Minibinder design against the ribosomal silencing factor RsfS

The target is RsfS from Balneolaceae, a member of a protein family that binds the large ribosomal subunit and keeps it from joining the small one.

Target sequence: MSKNSSRANQQFNSVDENKTADSDKLIKVITDALIDKKAEDVTVLDVNELTTLADKLVICHAQTDVQIKAIADNVNKETKEQLGEKAWKEEGRETRRWVILDYVNVVVHIFKEELREYYALERMWNDAPSQKFEDQPNQQ

The site spans a loop around target L53, a strand surface that includes W98 and I100, and a helical stretch from L115 to W125. The binder has 90 residues and meets the site with its first two helices.

Starting binder sequence: RRRRRRRILRETIERIISFIEKWYMKPDFAGGRNKNKDEDEDFRILVDHLLRMLKRAVERNGADEELFEELKEAIARAEEKRRERRRERR

The two are predicted to dock like this:
Amino acid sequence: MSKNSSRANQQFNSVDENKTADSDKLIKVITDALIDKKAEDVTVLDVNELTTLADKLVICHAQTDVQIKAIADNVNKETKEQLGEKAWKEEGRETRRWVILDYVNVVVHIFKEELREYYALERMWNDAPSQKFEDQPNQQ
Amino acid sequence: RRRRRRRILRETIERIISFIEKWYMKPDFAGGRNKNKDEDEDFRILVDHLLRMLKRAVERNGADEELFEELKEAIARAEEKRRERRRERR
Repeated sequence: MSKNSSRANQQFNSVDENKTADSDKLIKVITDALIDKKAEDVTVLDVNELTTLADKLVICHAQTDVQIKAIADNVNKETKEQLGEKAWKEEGRETRRWVILDYVNVVVHIFKEELREYYALERMWNDAPSQKFEDQPNQQ
Repeated sequence: RRRRRRRILRETIERIISFIEKWYMKPDFAGGRNKNKDEDEDFRILVDHLLRMLKRAVERNGADEELFEELKEAIARAEEKRRERRRERR
């Protein structure tokens, strides 16, 4: 039984292989941007072992159409400014009921509050490890 | 390893199909007919998104267009069932 020996004779270049290692950075920037605009019940689902569609799903909700737009805009702004990352695809932005920002390995879902519970996307992944993120006071 | 990834991909498709099928069993919004039109739009957006993600996943893990077509057929069937149930509720 052979283990895959690492071919990690590291050559630091801009090859896409390092982009997948940045999922933790992307999650940090995204969750901070969501909380900054008061997104509610920010939840990260680790779906890496359950599906090939993504590594993480980030799910949150907001109360108004204006807030949903503000949250989505802030996520776009902060991921581009801090990491040089743009969403691969965005869906539903014009509806402002359910906006999807797809960063490939991380997918962000922003719901109007009543629709999050009604559509129940999280139930598809109810066996995934989850982590909630809340507005934190200054770290001591 | 390739067979494990194919199994996970098929299991992913089964989760998606199950979720979509349950969608049509949900009660209508208390807000009336305009909410049904919004729900139809949201459903189409979700479906398009899932198909795009699946196509990307199939391409990254070695193409298996058979799985992609299976999902498209399941989605079309779920849409038909949803239209039938809405007619029955009238």

All structures and binding outcomes here are computed predictions, not measurements. Mutations always refer to the binder, and each mutant is built on the running best, initially the starting design.

1. Relative to the starting design, T12D/D38L is predicted to bind worse. On helix 1, D12 keeps the threonine's hydrogen bond to target T51 and adds bonding to target T52. On helix 2, L38 still touches target R97 but gives up the aspartate's salt bridge and backbone hydrogen bond. Binder R15 also loses its salt bridge to target D127. The lost charge pairs may outweigh the gain.

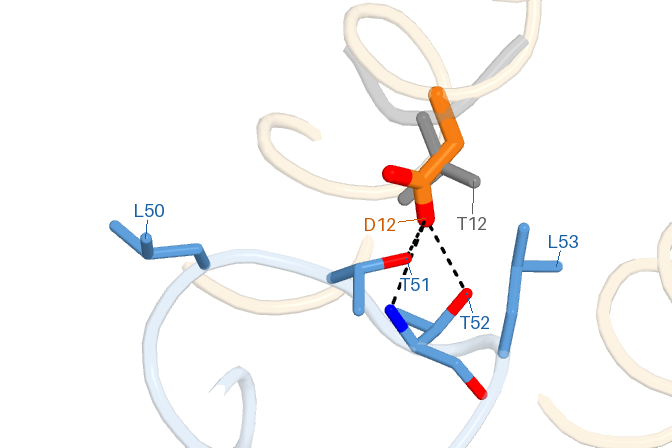
T12D beside target L50, T51, T52 and L53, with the old side chain gray, the new one orange and target residues blue. Here and below, any dashes link polar atoms that lie close in one sampled model; some don't hold up in repeat predictions, and the text doesn't count them.

2. When introduced into this binder, T12D/M53Q has little effect on predicted binding. D12 again bonds to target T51 and T52, while Q53 on helix 2 rests against target L53 as methionine did. Both positions appear to accept a polar residue, though opposing effects could be cancelling. Neither mutation is kept.

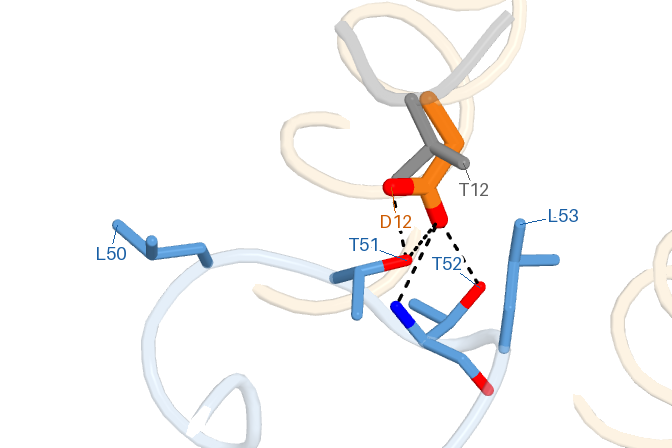
T12D with target L50, T51, T52 and L53.

3. The R5I/H49M variant is expected to engage the target less strongly than the running best. Binder R5 only grazes target T52, and I5 makes no lasting contact. On helix 2, H49 lies against target I100 and D102, whereas M49 trades D102 for H109. Histidine may suit this partly polar surface better.

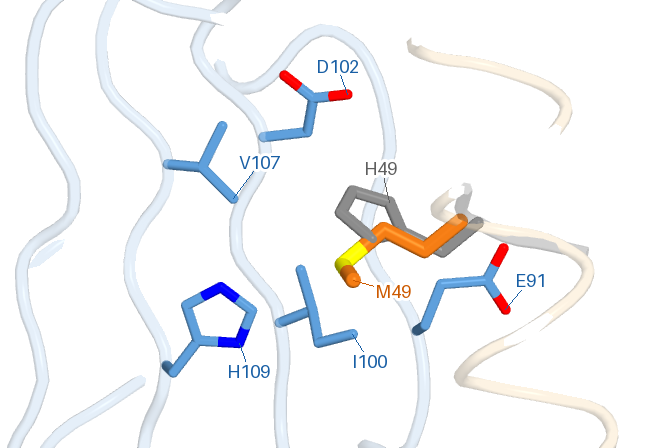
H49M with target E91, I100, D102, V107 and H109.

4. Relative to the running best, I45M/L54M is predicted to bind better. On helix 2, I45 touches target E91 and G92; the longer M45 keeps E91 and reaches W98 and I100. M54 contacts target L53 just as leucine did. The added hydrophobic packing is a plausible cause, although neither mutation is tested alone. Both are carried forward.

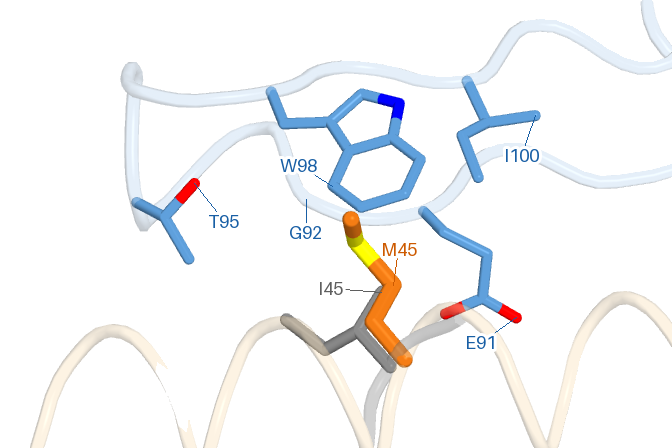
I45M with target E91, G92, T95, W98 and I100.

5. In this binder, I16L/E41S impairs predicted binding. L16 on helix 1 fits more closely against target L53 and M124 than isoleucine did. On helix 2, S41 escapes the glutamate's like-charge neighbor, target E94, but forfeits the salt bridge to target R97. That bridge may be worth more than the new packing.

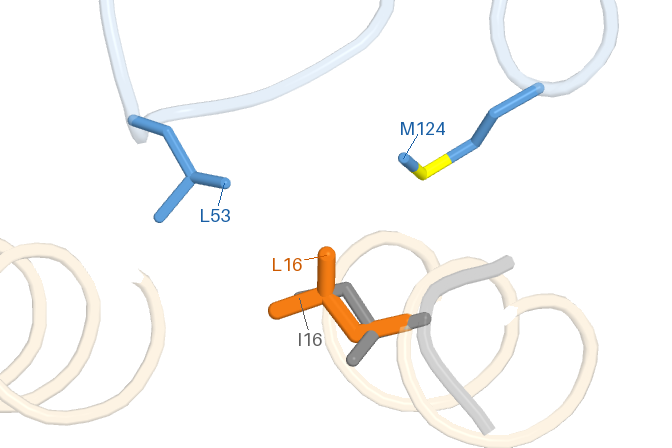
I16L with target L53 and M124.

6. The R56K/A57W variant is modelled to engage the target less strongly than the running best. K56 on helix 2 preserves the salt bridge to target D102 and the contact with V104, and adds W88. W57 leans on target T52, which alanine hardly reached. Binder F19 loses touch with target A120, but the contacts offer no clear explanation.

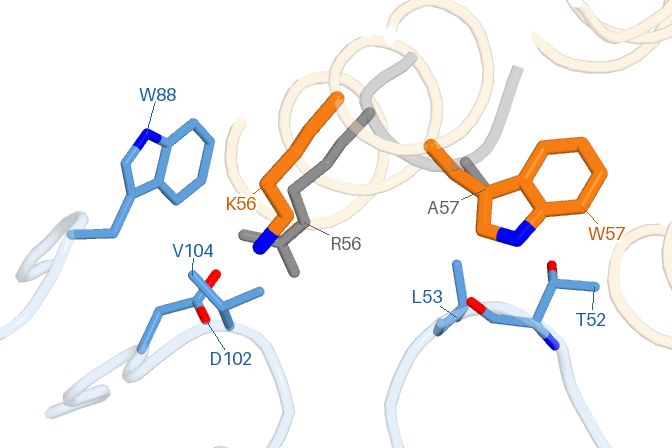
R56K and A57W with target T52, L53, W88, D102 and V104.

7. Compared with the running best, I8A/R15S is predicted to bind worse. On helix 1, A8 contacts target L50 where isoleucine met T51. R15 lies along target M124 and W125, hydrogen-bonds to the M124 backbone and pairs with D127; serine retains only the hydrogen bond. Its lack of reach and charge is a likely cost, and binder T12 also loses its bond to target T51.

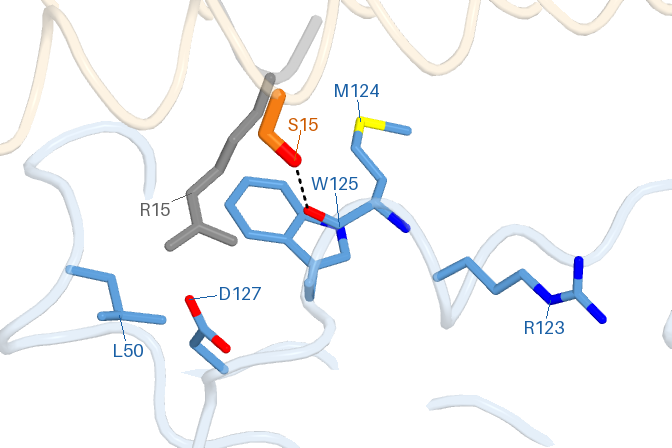
R15S with target L50, R123, M124, W125 and D127.

8. Introducing R15Y/D38Y severely impairs predicted binding. Y15 keeps only packing against target M124, and Y38 touches target R97 without a salt bridge. Binder F19 and K26 also lose contacts along the target's helical stretch. Aromatic bulk seems a poor substitute for charge pairing at one or both positions.

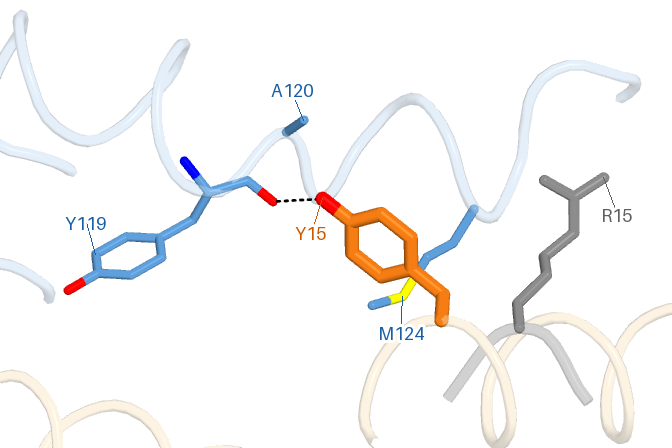
R15Y with target Y119, A120 and M124, with the old binder laid onto the new pose.

9. The T12D/K26E variant is expected to engage the target less strongly than the running best. D12 gains its bonds to target T52 but leaves L53. K26, on helix 1, packs against target Y118 and Y119 and donates a hydrogen bond to the Y118 backbone. Glutamate cannot donate that bond and makes no steady contact, so K26E is the likelier cause.

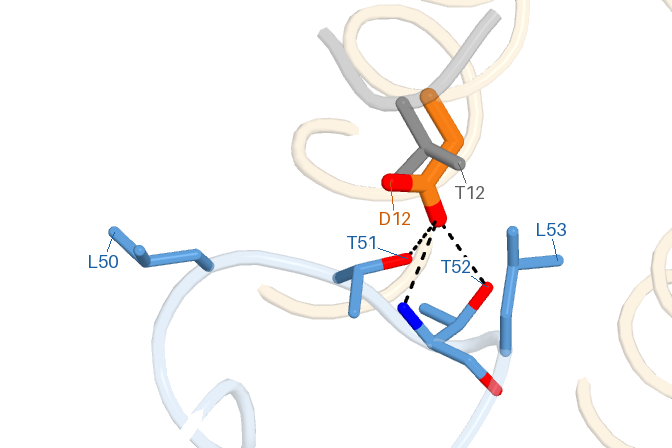
T12D with target L50, T51, T52 and L53.

10. Relative to the running best, R15E/M53S is predicted to bind worse. S53 still touches target L53, but E15 loses all of the arginine's contacts with target M124, W125 and D127. An acid is probably unwelcome where the target offers an aspartate and a backbone carbonyl.

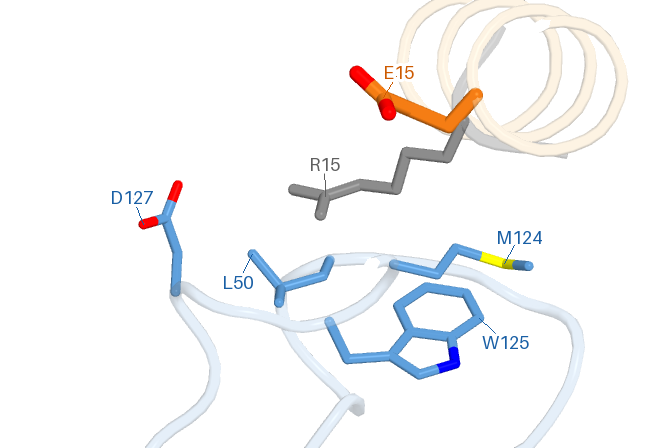
R15E with target L50, M124, W125 and D127.

11. When introduced into this binder, T12L/M54W sharply weakens predicted binding. L12 cannot form the threonine's hydrogen bond to target T51 and meets W125 instead. W54 loses the methionine's contact with target L53. Neither residue now touches that loop, and the distant salt bridge from binder E41 to target R97 disappears, suggesting a wider disturbance.

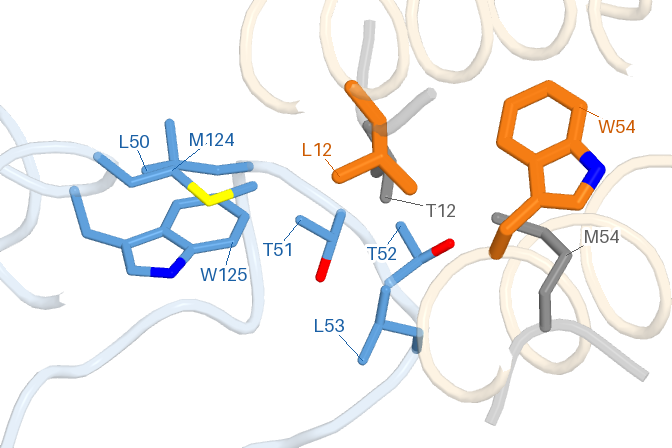
T12L and M54W with target L50, T51, T52, L53, M124 and W125.

12. The F19M/E41Q variant is modelled to engage the target less strongly than the running best. On helix 1, F19 covers target A120, L121 and M124, whereas methionine reaches only M124. Neutral Q41 loses the salt bridge to target R97. Either the reduced hydrophobic cover or the missing charge could be responsible.

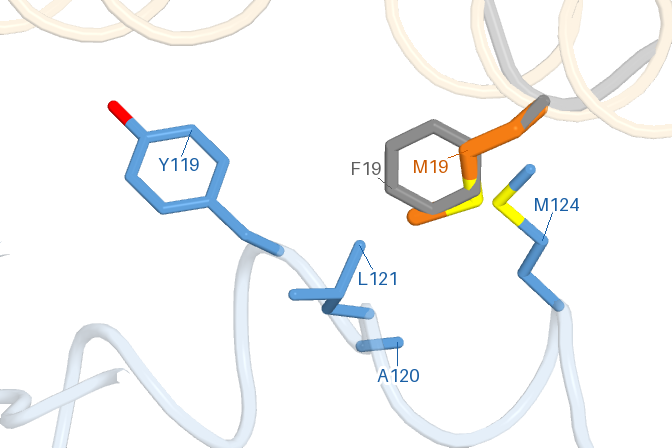
F19M with target Y119, A120, L121 and M124.

13. Against the running best, K26E/D38E is predicted to bind worse. E38 preserves the aspartate's packing and salt bridge with target R97. E26 again loses the lysine's hold on target Y118 and Y119, and binder P27 loses its backbone bond to Y118. The repeat points toward K26E as the liability.

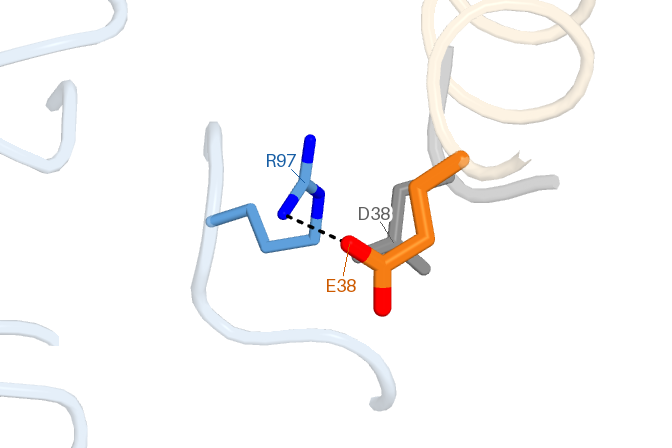
D38E with target R97.

14. In this binder, L46I/M53Q improves predicted binding. I46 on helix 2 keeps the leucine's contact with target W98, and Q53 stays against target L53. Binder H49 gains target V107, while binder F19 and D42 shed some packing. A subtle change of fit is possible, but the contacts do not settle it. Both mutations join the running best.

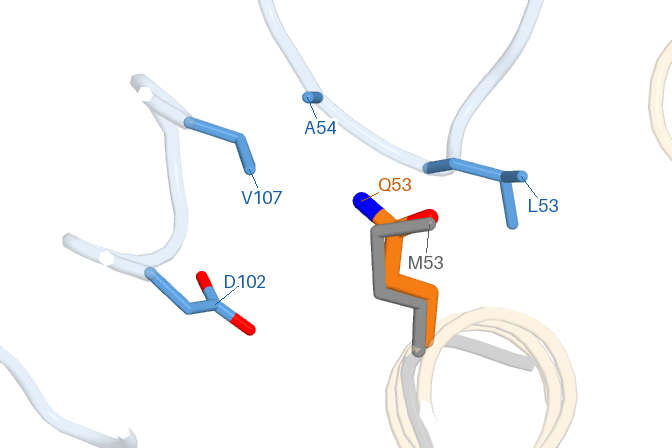
M53Q with target L53, A54, D102 and V107.

15. The D42Q/Q53E variant is expected to engage the target far less strongly than the running best. The modelled complex is too uncertain for new contacts to be read. D42, on helix 2, had paired with target R97 and hydrogen-bonded to Y119, and Q53 had touched target L53. Removing the first charge, or placing a new one against a leucine, could each be costly.

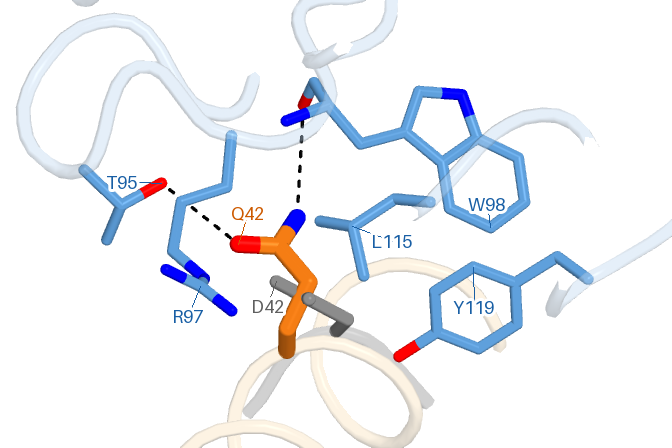
D42Q with target T95, R97, W98, L115 and Y119.

16. Relative to the running best, K22R/P27L is predicted to bind better. Binder K22 had no stable contact, and R22 sits near the like charge of target R123. L27 loses the proline's faint contact with target Y118. Elsewhere, binder R60 gains a hydrogen bond to target N105. The local contacts do not explain the gain, though replacing proline might steady helix 1. Both mutations are carried forward.

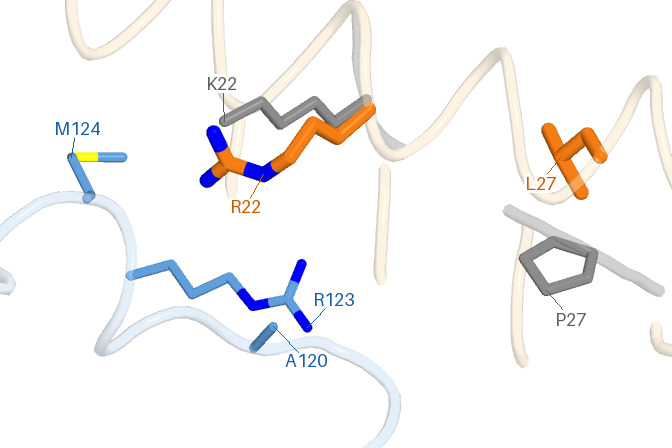
K22R and P27L with target A120, R123 and M124.

17. Introducing E39V/D48G leaves predicted binding about unchanged. On helix 2, E39 hydrogen-bonds to target Y118 and packs against it and Y119, whereas valine only brushes them. Position 48 has no steady contact before or after. The glutamate's bond appears dispensable, unless the loss is offset elsewhere. The running best stands.

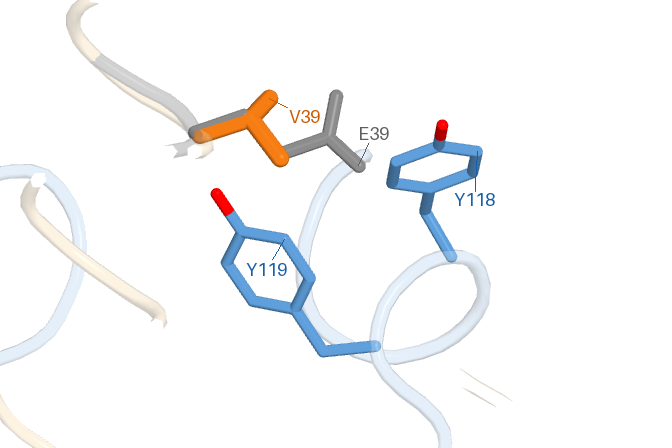
E39V with target Y118 and Y119.

18. The R15Y/R22M variant is modelled to engage the target much less strongly than the running best. M22 removes the like charge near target R123 and makes no lasting contact. Y15 keeps only target W125, giving up L50, the M124 contacts and the D127 salt bridge. As in mutant 8, losing the arginine is the leading suspect.

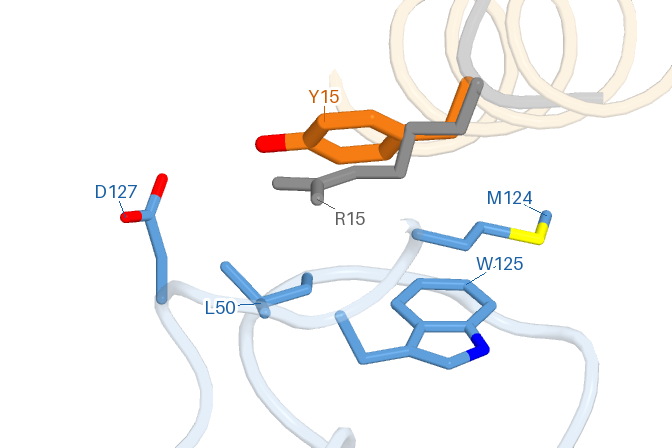
R15Y with target L50, M124, W125 and D127.

19. Relative to the running best, R15F/R52K is predicted to bind much worse. K52 on helix 2 keeps the arginine's salt bridge to target E91 and contact with K89, and adds W88. F15 packs against target M124 and W125 but can form neither the hydrogen bond nor the salt bridge. Packing alone seems insufficient at position 15.

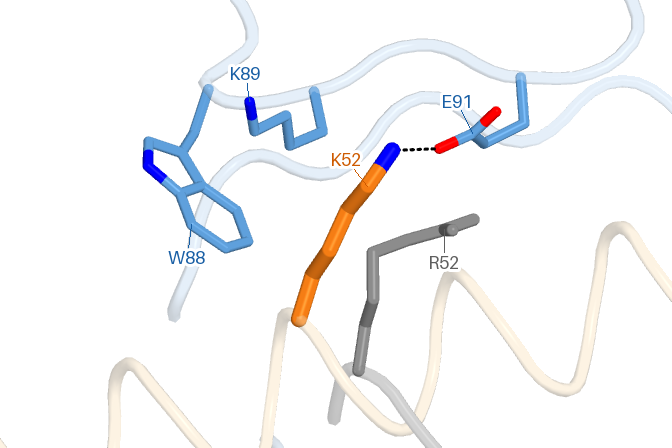
R52K with target W88, K89 and E91.

The best design overall is mutant 16, which carries K22R/P27L/I45M/L46I/M53Q/L54M. It has a confidently modelled interface and is predicted to bind far better than the starting design.

Final binder sequence: RRRRRRRILRETIERIISFIERWYMKLDFAGGRNKNKDEDEDFRMIVDHLLRQMKRAVERNGADEELFEELKEAIARAEEKRRERRRERR

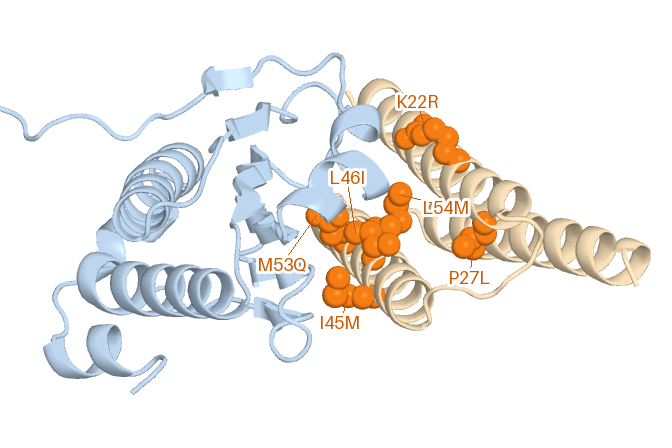
The whole final complex, with the target pale blue, the binder pale orange and side chains that differ from the start as orange spheres.

Because mutations come in pairs, the preferences at single positions are inferences. The predictions most consistently favor arginine at binder position 15, where one side chain packs against target M124 and W125, bonds to the backbone and pairs with D127. Every mutant replacing it is predicted to bind worse, those with aromatics most of all. On the same helix, the predictions favor a small hydrogen-bonding residue at 12 for target T51, phenylalanine at 19 for target L121 and M124, and lysine over glutamate at 26 beside target Y118.

On helix 2, they favor acids at binder positions 38, 41 and 42 around target R97. Methionine at 45 and isoleucine at 46 suit the hydrophobic surface at target W98, with histidine at 49 over target I100 and D102. Glutamine at 53 and methionine at 54 fit against target L53, while basic residues at 52 and 56 pair with target E91 and D102. The predictions argue against neutralizing the acid cluster, putting glutamate at 53, or placing tryptophan at 54 or 57.